Biochemist: Which surface of the bacterial MEMO1 family protein SPV1_08141 does this nanobody cover?

The target sequence is: MSVRPAAVAGLFYPADRAELCDMIARELAQVDVVSPCPRALVAPHAGYIYSGPTAAYAYALLSKSPVSRVVIAGPAHRVAFRGVAVASSSAFRTPLGDVPLAADGRELAERFDCVAIDDGAHAMEHSLEVQLPFLQTVLGSFELLPLCVGAVEASELADVLESLWGDAQMLFVISSDLSHYHPYAEARRMDLTTIDRILEGQSIDHEQACGATGINAMNILAKQHGLQAQLLDYRNSGDTAGDRDRVVGYASLAFG

The starting nanobody, numbered sequentially along its chain, is: QVQLVESGGGLVQAGGSLRLSCAASGRTSSIKLMGWFRQAPGKEREFVAAITWGGDNTYYADSVKGRFTISRDNAKNTVYLQMNSLKPEDTAVYYCAALTLVDNDFLGAEAYAYWGQGTQVTVSS

Here is the predicted structure of the unmutated complex.
Amino acid sequence: MSVRPAAVAGLFYPADRAELCDMIARELAQVDVVSPCPRALVAPHAGYIYSGPTAAYAYALLSKSPVSRVVIAGPAHRVAFRGVAVASSSAFRTPLGDVPLAADGRELAERFDCVAIDDGAHAMEHSLEVQLPFLQTVLGSFELLPLCVGAVEASELADVLESLWGDAQMLFVISSDLSHYHPYAEARRMDLTTIDRILEGQSIDHEQACGATGINAMNILAKQHGLQAQLLDYRNSGDTAGDRDRVVGYASLAFG
Amino acid sequence: QVQLVESGGGLVQAGGSLRLSCAASGRTSSIKLMGWFRQAPGKEREFVAAITWGGDNTYYADSVKGRFTISRDNAKNTVYLQMNSLKPEDTAVYYCAALTLVDNDFLGAEAYAYWGQGTQVTVSS
Repeated sequence: MSVRPAAVAGLFYPADRAELCDMIARELAQVDVVSPCPRALVAPHAGYIYSGPTAAYAYALLSKSPVSRVVIAGPAHRVAFRGVAVASSSAFRTPLGDVPLAADGRELAERFDCVAIDDGAHAMEHSLEVQLPFLQTVLGSFELLPLCVGAVEASELADVLESLWGDAQMLFVISSDLSHYHPYAEARRMDLTTIDRILEGQSIDHEQACGATGINAMNILAKQHGLQAQLLDYRNSGDTAGDRDRVVGYASLAFG
Repeated sequence: QVQLVESGGGLVQAGGSLRLSCAASGRTSSIKLMGWFRQAPGKEREFVAAITWGGDNTYYADSVKGRFTISRDNAKNTVYLQMNSLKPEDTAVYYCAALTLVDNDFLGAEAYAYWGQGTQVTVSS
């Protein structure tokens, strides 16, 4: 099978390997966290100059982790469809190397009516890809199970994720930014409200977070398995490299 | 502040070619990516093509791949859309747009902060 090439290298993160490595290392070095290994993370997926510092708070928790398999659920931005798309590729490529895909994707497509193999949904989708350089850095080798989330109920996605729960070496990553394109103060008020709802296990909508379906599904699992959500970092693009007239909100959360 | 001015639209027979231009002025150093969108009557504005401001990467909607080419002239702060093998379905108002924040959805119009006034392209059968 073919390798999925990087779709957004040079746009969302540096295409040059050395520059990418240096950038991630600098961002991880700024994080001072005590390290219980989480079962799940929420991480943002904007360009690294904007959301990389926040993403680093999530991925720093994985230092010396026994995690060897990662499922990433990220919202579809490029292709509209119902359900959840898995890939038939043998690997996803980044400037740091190829990440092999877990075989579970085909099995999920056979088992769940809402899951289908759709390489087209993945081809241009950045929301999963931007997580990979951080994961490659903190874990080294791992297998990826990529879930591109289209129009699907959170309970349906939760059933899919629940089927993977028994794998103790599986990390669950929900890819999401929060609010989009509001002035700084408004975005902060909206985003802090959204975060409070997530921490309290309450549903959120797509205006609050582009990955709302994934976050809501993870909260269903968290209730089922007695996990607690913890905010690791919140900021928006106006706190990093962007202007403050039209910002995007970013949070990193852990479930453990 | 970024100002965008499109030109080059017009009437063309199916199978023909047309080249659109988009001149950017103002704070062009803030631009990360330039895009072309189009809107046919009664339809939503849809992504056509985009190019990074440095010119290194290009992106195309499936409906135009192989027929349209986006390019940039660094010296003129101008982006071009070369449209070949035009079809009646390509009839639309074409808009140039500038993206200044690389985030989630550069295929979506909402990601773009600045827009031109649009130029009409009509492809007759």

Structural biologist: It covers the target's hydrophobic loop residues L11 and F12, helical Y50, and a polar region around H77, R78 and H180, mostly using CDR3. All structures and outcomes here are computed, with no experimental confirmation.

Biochemist: The first trial makes binder mutations N104S and Y112E. Better or worse binding?

Structural biologist: Worse, by prediction. In CDR3, N104 hydrogen-bonds to target H180, while Y112 grazes target R246. Shorter serine may not reach, but the variant has no reliable pose to check.

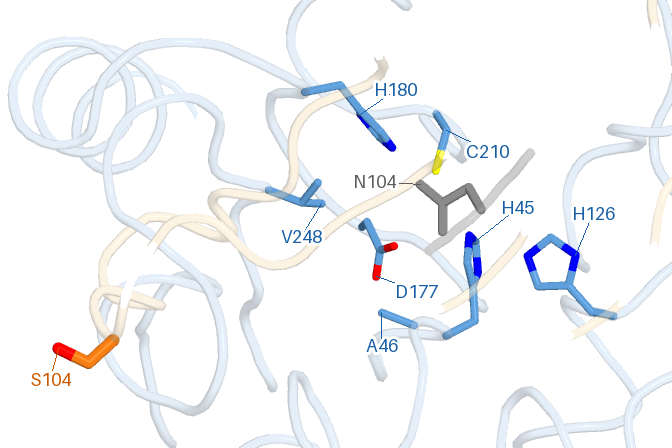
N104S on the earlier pose near target H126 and H180, with the old side chain gray, the new orange and target residues blue. Only one of the repeated predictions is pictured each time, with dashes for its possible hydrogen bonds; the text counts only contacts that most of the models share.

Biochemist: Does F106L with Y112I improve binding, or is it a liability?

Structural biologist: A predicted liability. Binder F106 rests against target L11, F12 and R78. Leucine may fill that space less well, though the pose is uncertain and Y112 changes too.

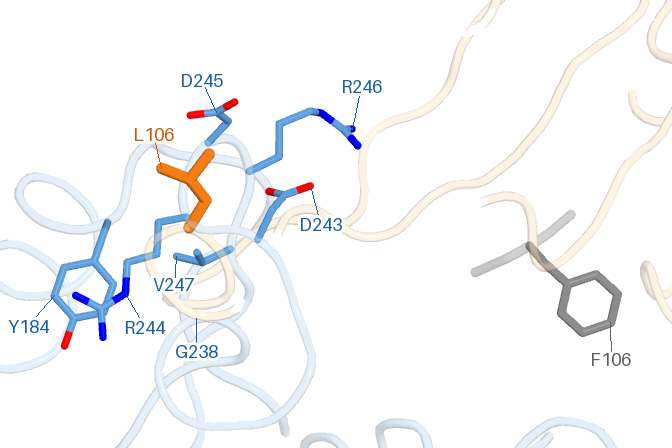
F106L on the earlier pose, with target Y184, R244 and R246.

Biochemist: Is N104P with L107I expected to increase affinity?

Structural biologist: No, a decrease is expected. Proline cannot make N104's side-chain hydrogen bond, and isoleucine reshapes the binder's contact with target R78. Without a dependable pose, I can't separate them.

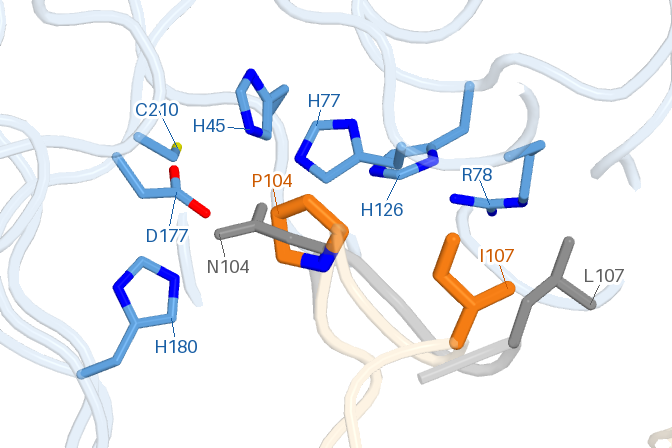
N104P and L107I with target H77, R78 and H180.

Biochemist: Would N57H with D103T bind better or worse?

Structural biologist: Predicted binding drops. N57 in CDR2 skims target A9 and G10, and D103 in CDR3 lies against target A46 and V248. The variant's placement is unclear, and these contacts don't explain the loss.

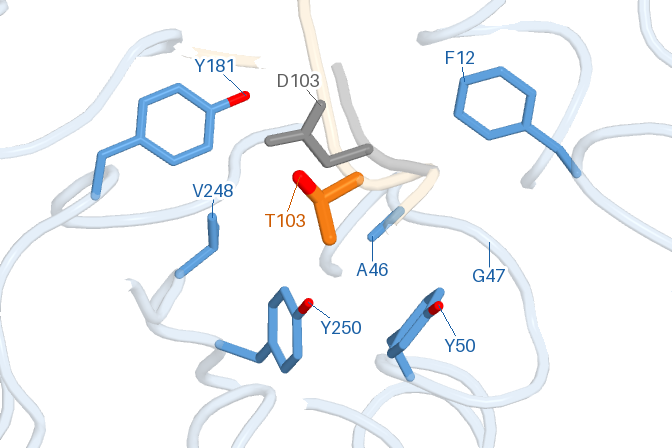
D103T with target A46, Y181 and V248.

Biochemist: Is N104P with A111G a help or a liability?

Structural biologist: A modelled liability, with no trustworthy pose. Binder A111 only brushes target Y181 and R246. Glycine might loosen CDR3, while proline again removes the amide that bonds to target H180.

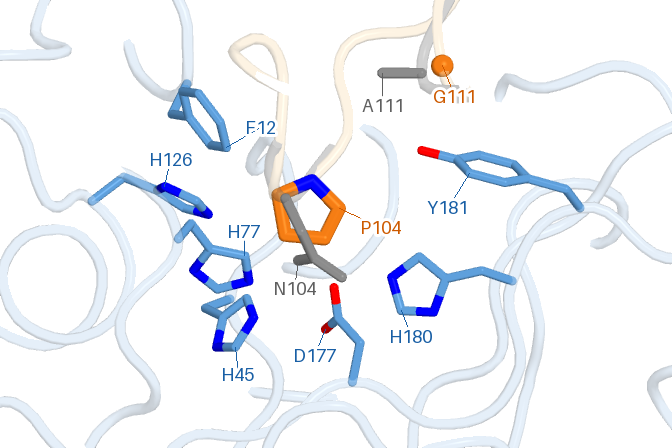
N104P and A111G with target H126, H180 and Y181.

Biochemist: Should L101F with F106W raise affinity?

Structural biologist: Yes, an increase is expected, making this the best design so far. Binder F101 keeps leucine's contact with target Y50 but loses S237. W106 retains target L11, F12 and R78 and adds V8 and M124, suggesting that a larger ring fills this mostly hydrophobic patch better. Binder N104 gains a hydrogen bond to target H126, while V102 loses its backbone bond to target G47. Both mutations carry forward, with neither tested alone.

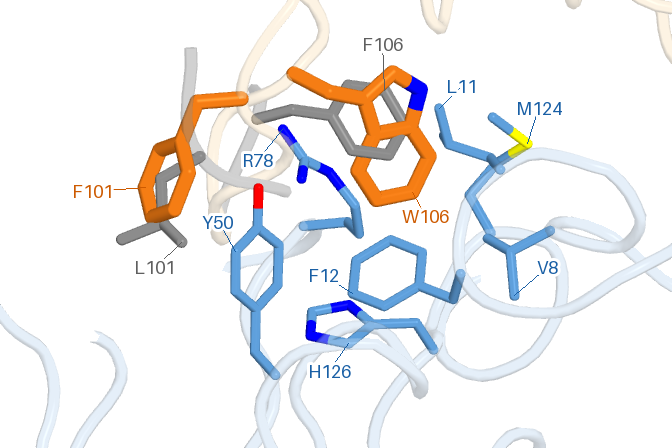
L101F and F106W with target V8, L11, F12, Y50 and M124.

Biochemist: How does T52V with W106G compare with that design?

Structural biologist: Far worse, by prediction. T52 in CDR2 sits against target G10 and L11, and valine is similar in size. Glycine removes the entire tryptophan side chain, the likelier cause, although the pose is unresolved.

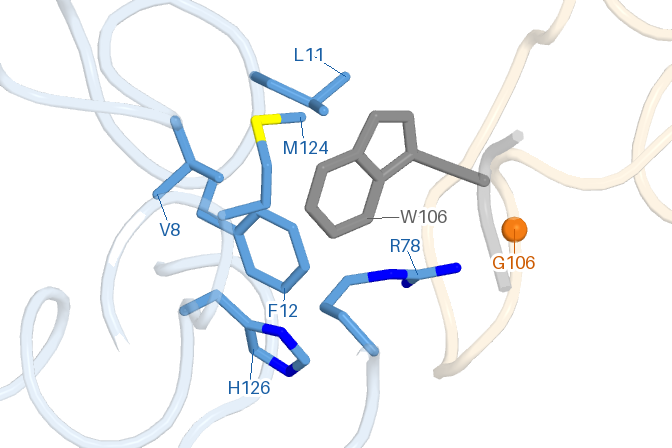
W106G on the earlier pose, with target V8, L11, F12 and R78.

Biochemist: Do K32V and D56I help or hurt?

Structural biologist: They hurt badly in the prediction. In CDR1, V32 settles against target L11, which lysine only grazed. But in CDR2, I56 loses aspartate's contact with target A15, and binder N104 loses a hydrogen bond to target H77. Added hydrophobicity apparently doesn't compensate.

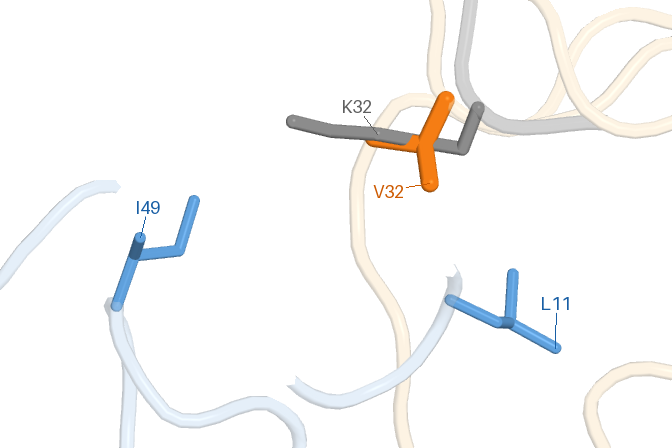
K32V with target L11 and I49.

Biochemist: Is higher affinity expected from Y59R with F101D?

Structural biologist: No, a large decrease is expected. Y59 in CDR2 hydrogen-bonds to the backbone of target A7 and leans on M124, while binder F101 meets target Y50. Charges plausibly suit neither aromatic site, though no convincing pose emerges.

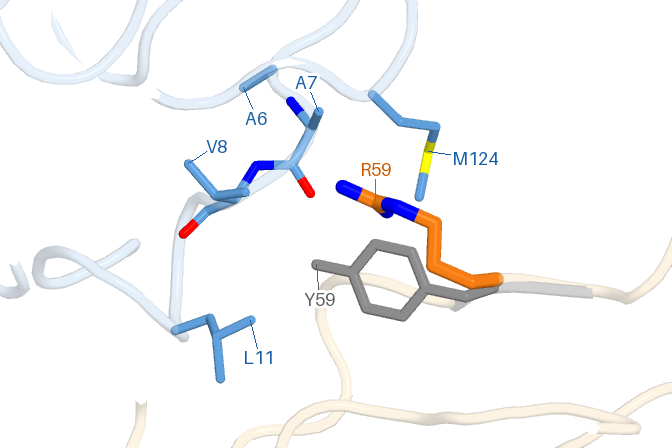
Y59R on the earlier pose, with target A7 and M124.

Biochemist: Better or worse with N57D and Y59F?

Structural biologist: Much worse, as modelled, with an uncertain pose. Binder N57 hydrogen-bonds to the backbone of target A9. Aspartate lacks its amide donor and phenylalanine lacks tyrosine's hydroxyl, so both links to the target backbone may suffer.

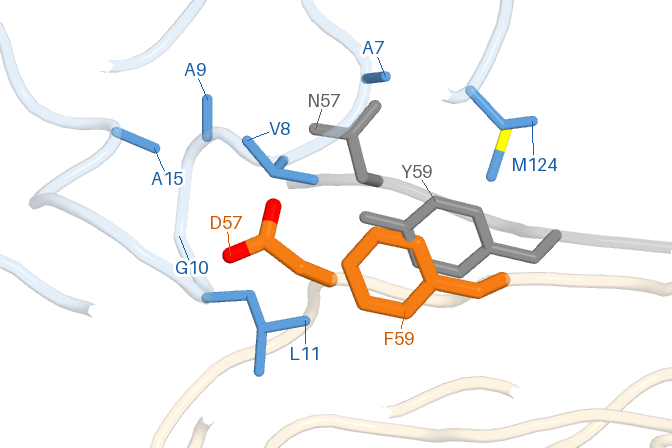
N57D and Y59F with target A7, A9 and M124.

Biochemist: Is Y59F with D103G an improvement or a liability?

Structural biologist: A severe predicted liability. Binder D103 now hydrogen-bonds to target Y181, so each mutation removes a bonding group. That could explain it, but the variant isn't confidently placed.

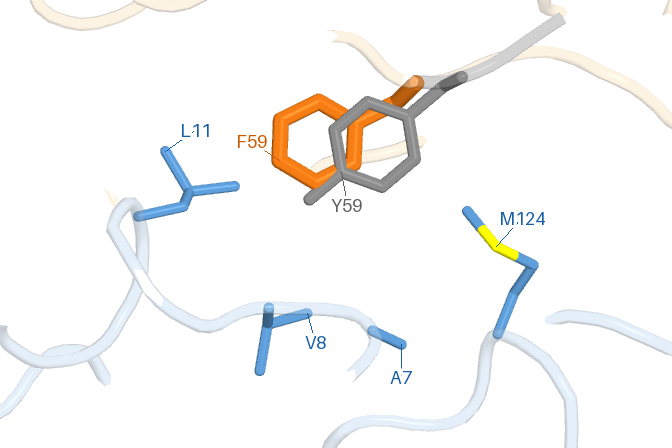
Y59F with target A7, V8 and M124.

Biochemist: Should N104G with D105L increase affinity?

Structural biologist: No, a decrease is expected. Binder N104 hydrogen-bonds to target H77, H126 and H180, whereas glycine makes only glancing contacts. L105 trades aspartate's salt bridge with target R78 for packing against H180 and Y181. Gains elsewhere, including a hydrogen bond from binder W106 to target H126, seem insufficient.

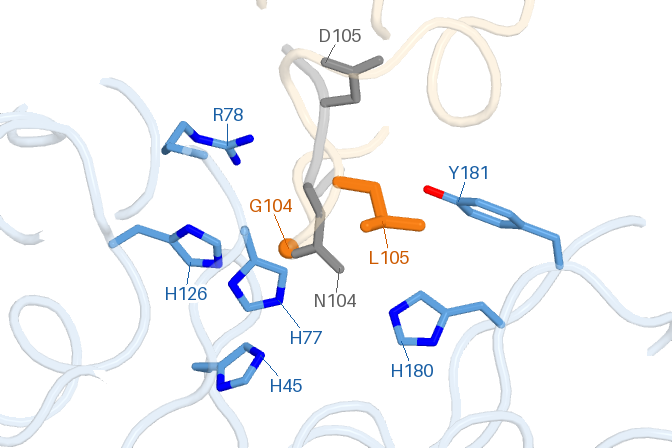
N104G and D105L with target H77, R78, H126 and H180.

Biochemist: Would K32R with D56R bind better or worse?

Structural biologist: Predicted binding drops steeply. Binder K32 skims target G10, L11 and I49, and D56 touches A15. Those uncharged residues offer arginine no salt bridge, but without a credible pose the cause stays open.

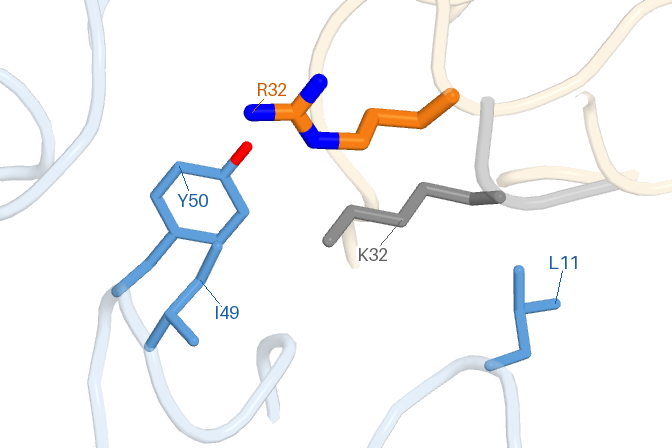
K32R with target L11, I49 and Y50.

Biochemist: Does Y59F with W106R help or hurt?

Structural biologist: It hurts greatly in the model, leaving the pose in doubt. Besides the lost hydroxyl at binder position 59, arginine would replace tryptophan's broad packing with a positive charge beside target R78.

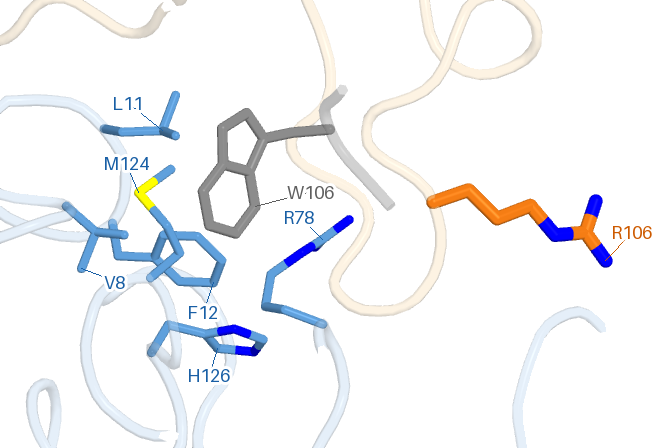
W106R on the earlier pose, with target L11, F12 and R78.

Biochemist: Is T52V with G54S expected to raise affinity?

Structural biologist: Yes, an increase is expected, and both join the best design so far. Binder V52 keeps target G10 but loses L11. S54 lightly touches target G10 and A15, where glycine had no steady contact, and binder N57 gains a hydrogen bond to target A7's backbone. CDR2 may sit better, though neither mutation earns sole credit. Valine's acceptance here also points to W106G in the earlier loss.

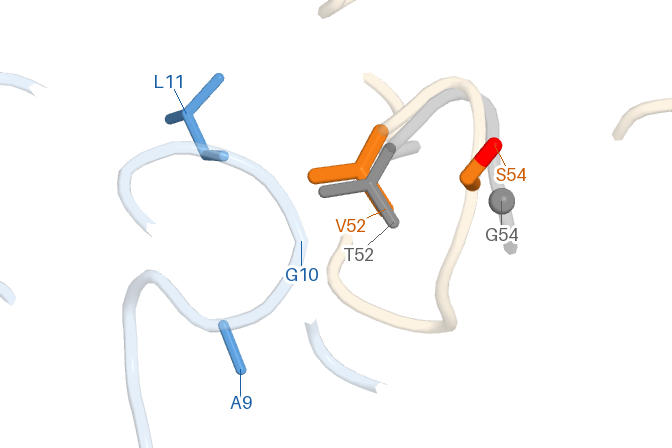
T52V and G54S with target A9, G10 and L11.

Biochemist: Against that, is Y59F with W106Q better or worse?

Structural biologist: Far worse, by prediction, with no reliable pose. Polar glutamine probably covers target V8, L11 and F12 poorly, and the hydroxyl that bonds to target A7 goes too.

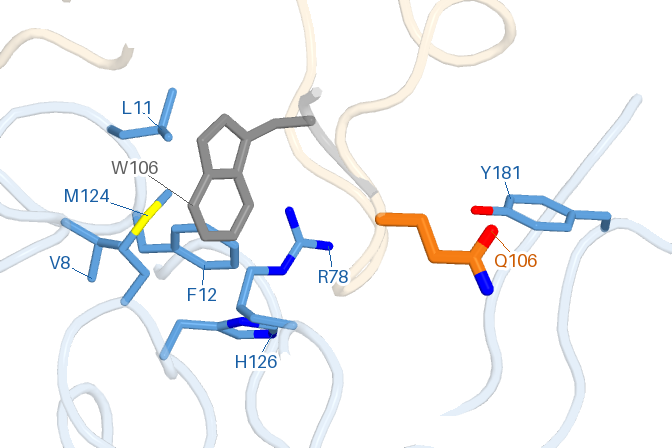
W106Q on the earlier pose, with target V8, L11, F12 and R78.

Biochemist: Is N104P with A113D an improvement or a liability?

Structural biologist: A predicted improvement, and both are kept. Binder P104 gives up the hydrogen bonds to the target histidines but retains packing against H77 and H126 and a backbone bond to R78. CDR3 position 113 has no steady target contact before or after, so contacts don't explain the gain. Proline may stiffen the loop usefully; its earlier losses came with different partners and a different background.

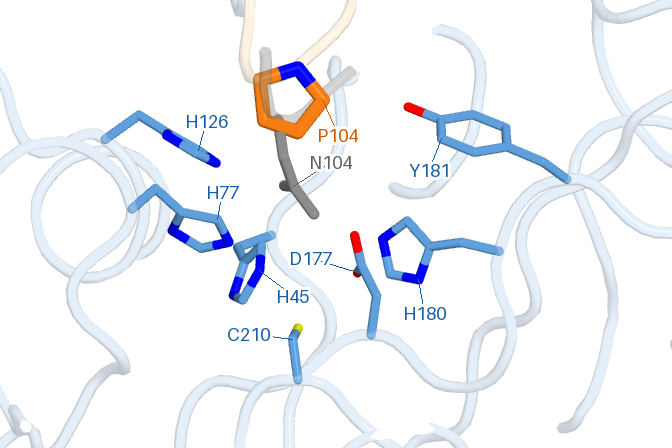
N104P with target H77, H126 and H180.

Biochemist: Which design is best overall?

Structural biologist: That one, carrying T52V, G54S, L101F, N104P, F106W and A113D. It is predicted to bind far better than the start, with moderate confidence in its interface.

Its sequence is: QVQLVESGGGLVQAGGSLRLSCAASGRTSSIKLMGWFRQAPGKEREFVAAIVWSGDNTYYADSVKGRFTISRDNAKNTVYLQMNSLKPEDTAVYYCAALTFVDPDWLGAEAYDYWGQGTQVTVSS

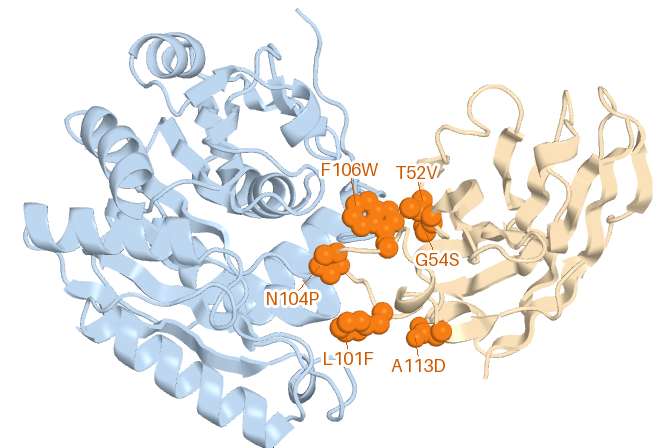
The final complex, with the target pale blue, the binder pale orange and changed side chains as orange spheres.

Biochemist: What does this target want from a binder?

Structural biologist: The predictions favor a large aromatic at binder position 106 against target V8, L11, F12 and R78, and another at 101 against Y50. Hydrophobic binder residues L33 and V102 help cover target L11, V52 meets G10, and L107 lies along R78. Hydrogen-bonding side chains suit binder positions 57 and 59, facing the target's A7 to A9 backbone, and 103, facing Y181. In this background, proline fits binder position 104, against target H77 and H126.

Since mutations always come in pairs, individual preferences remain inferences. Still, the predictions argue against small, polar or charged residues at binder position 106, charge at 101, losing the hydroxyl of Y59, and replacing K32 and D56 together.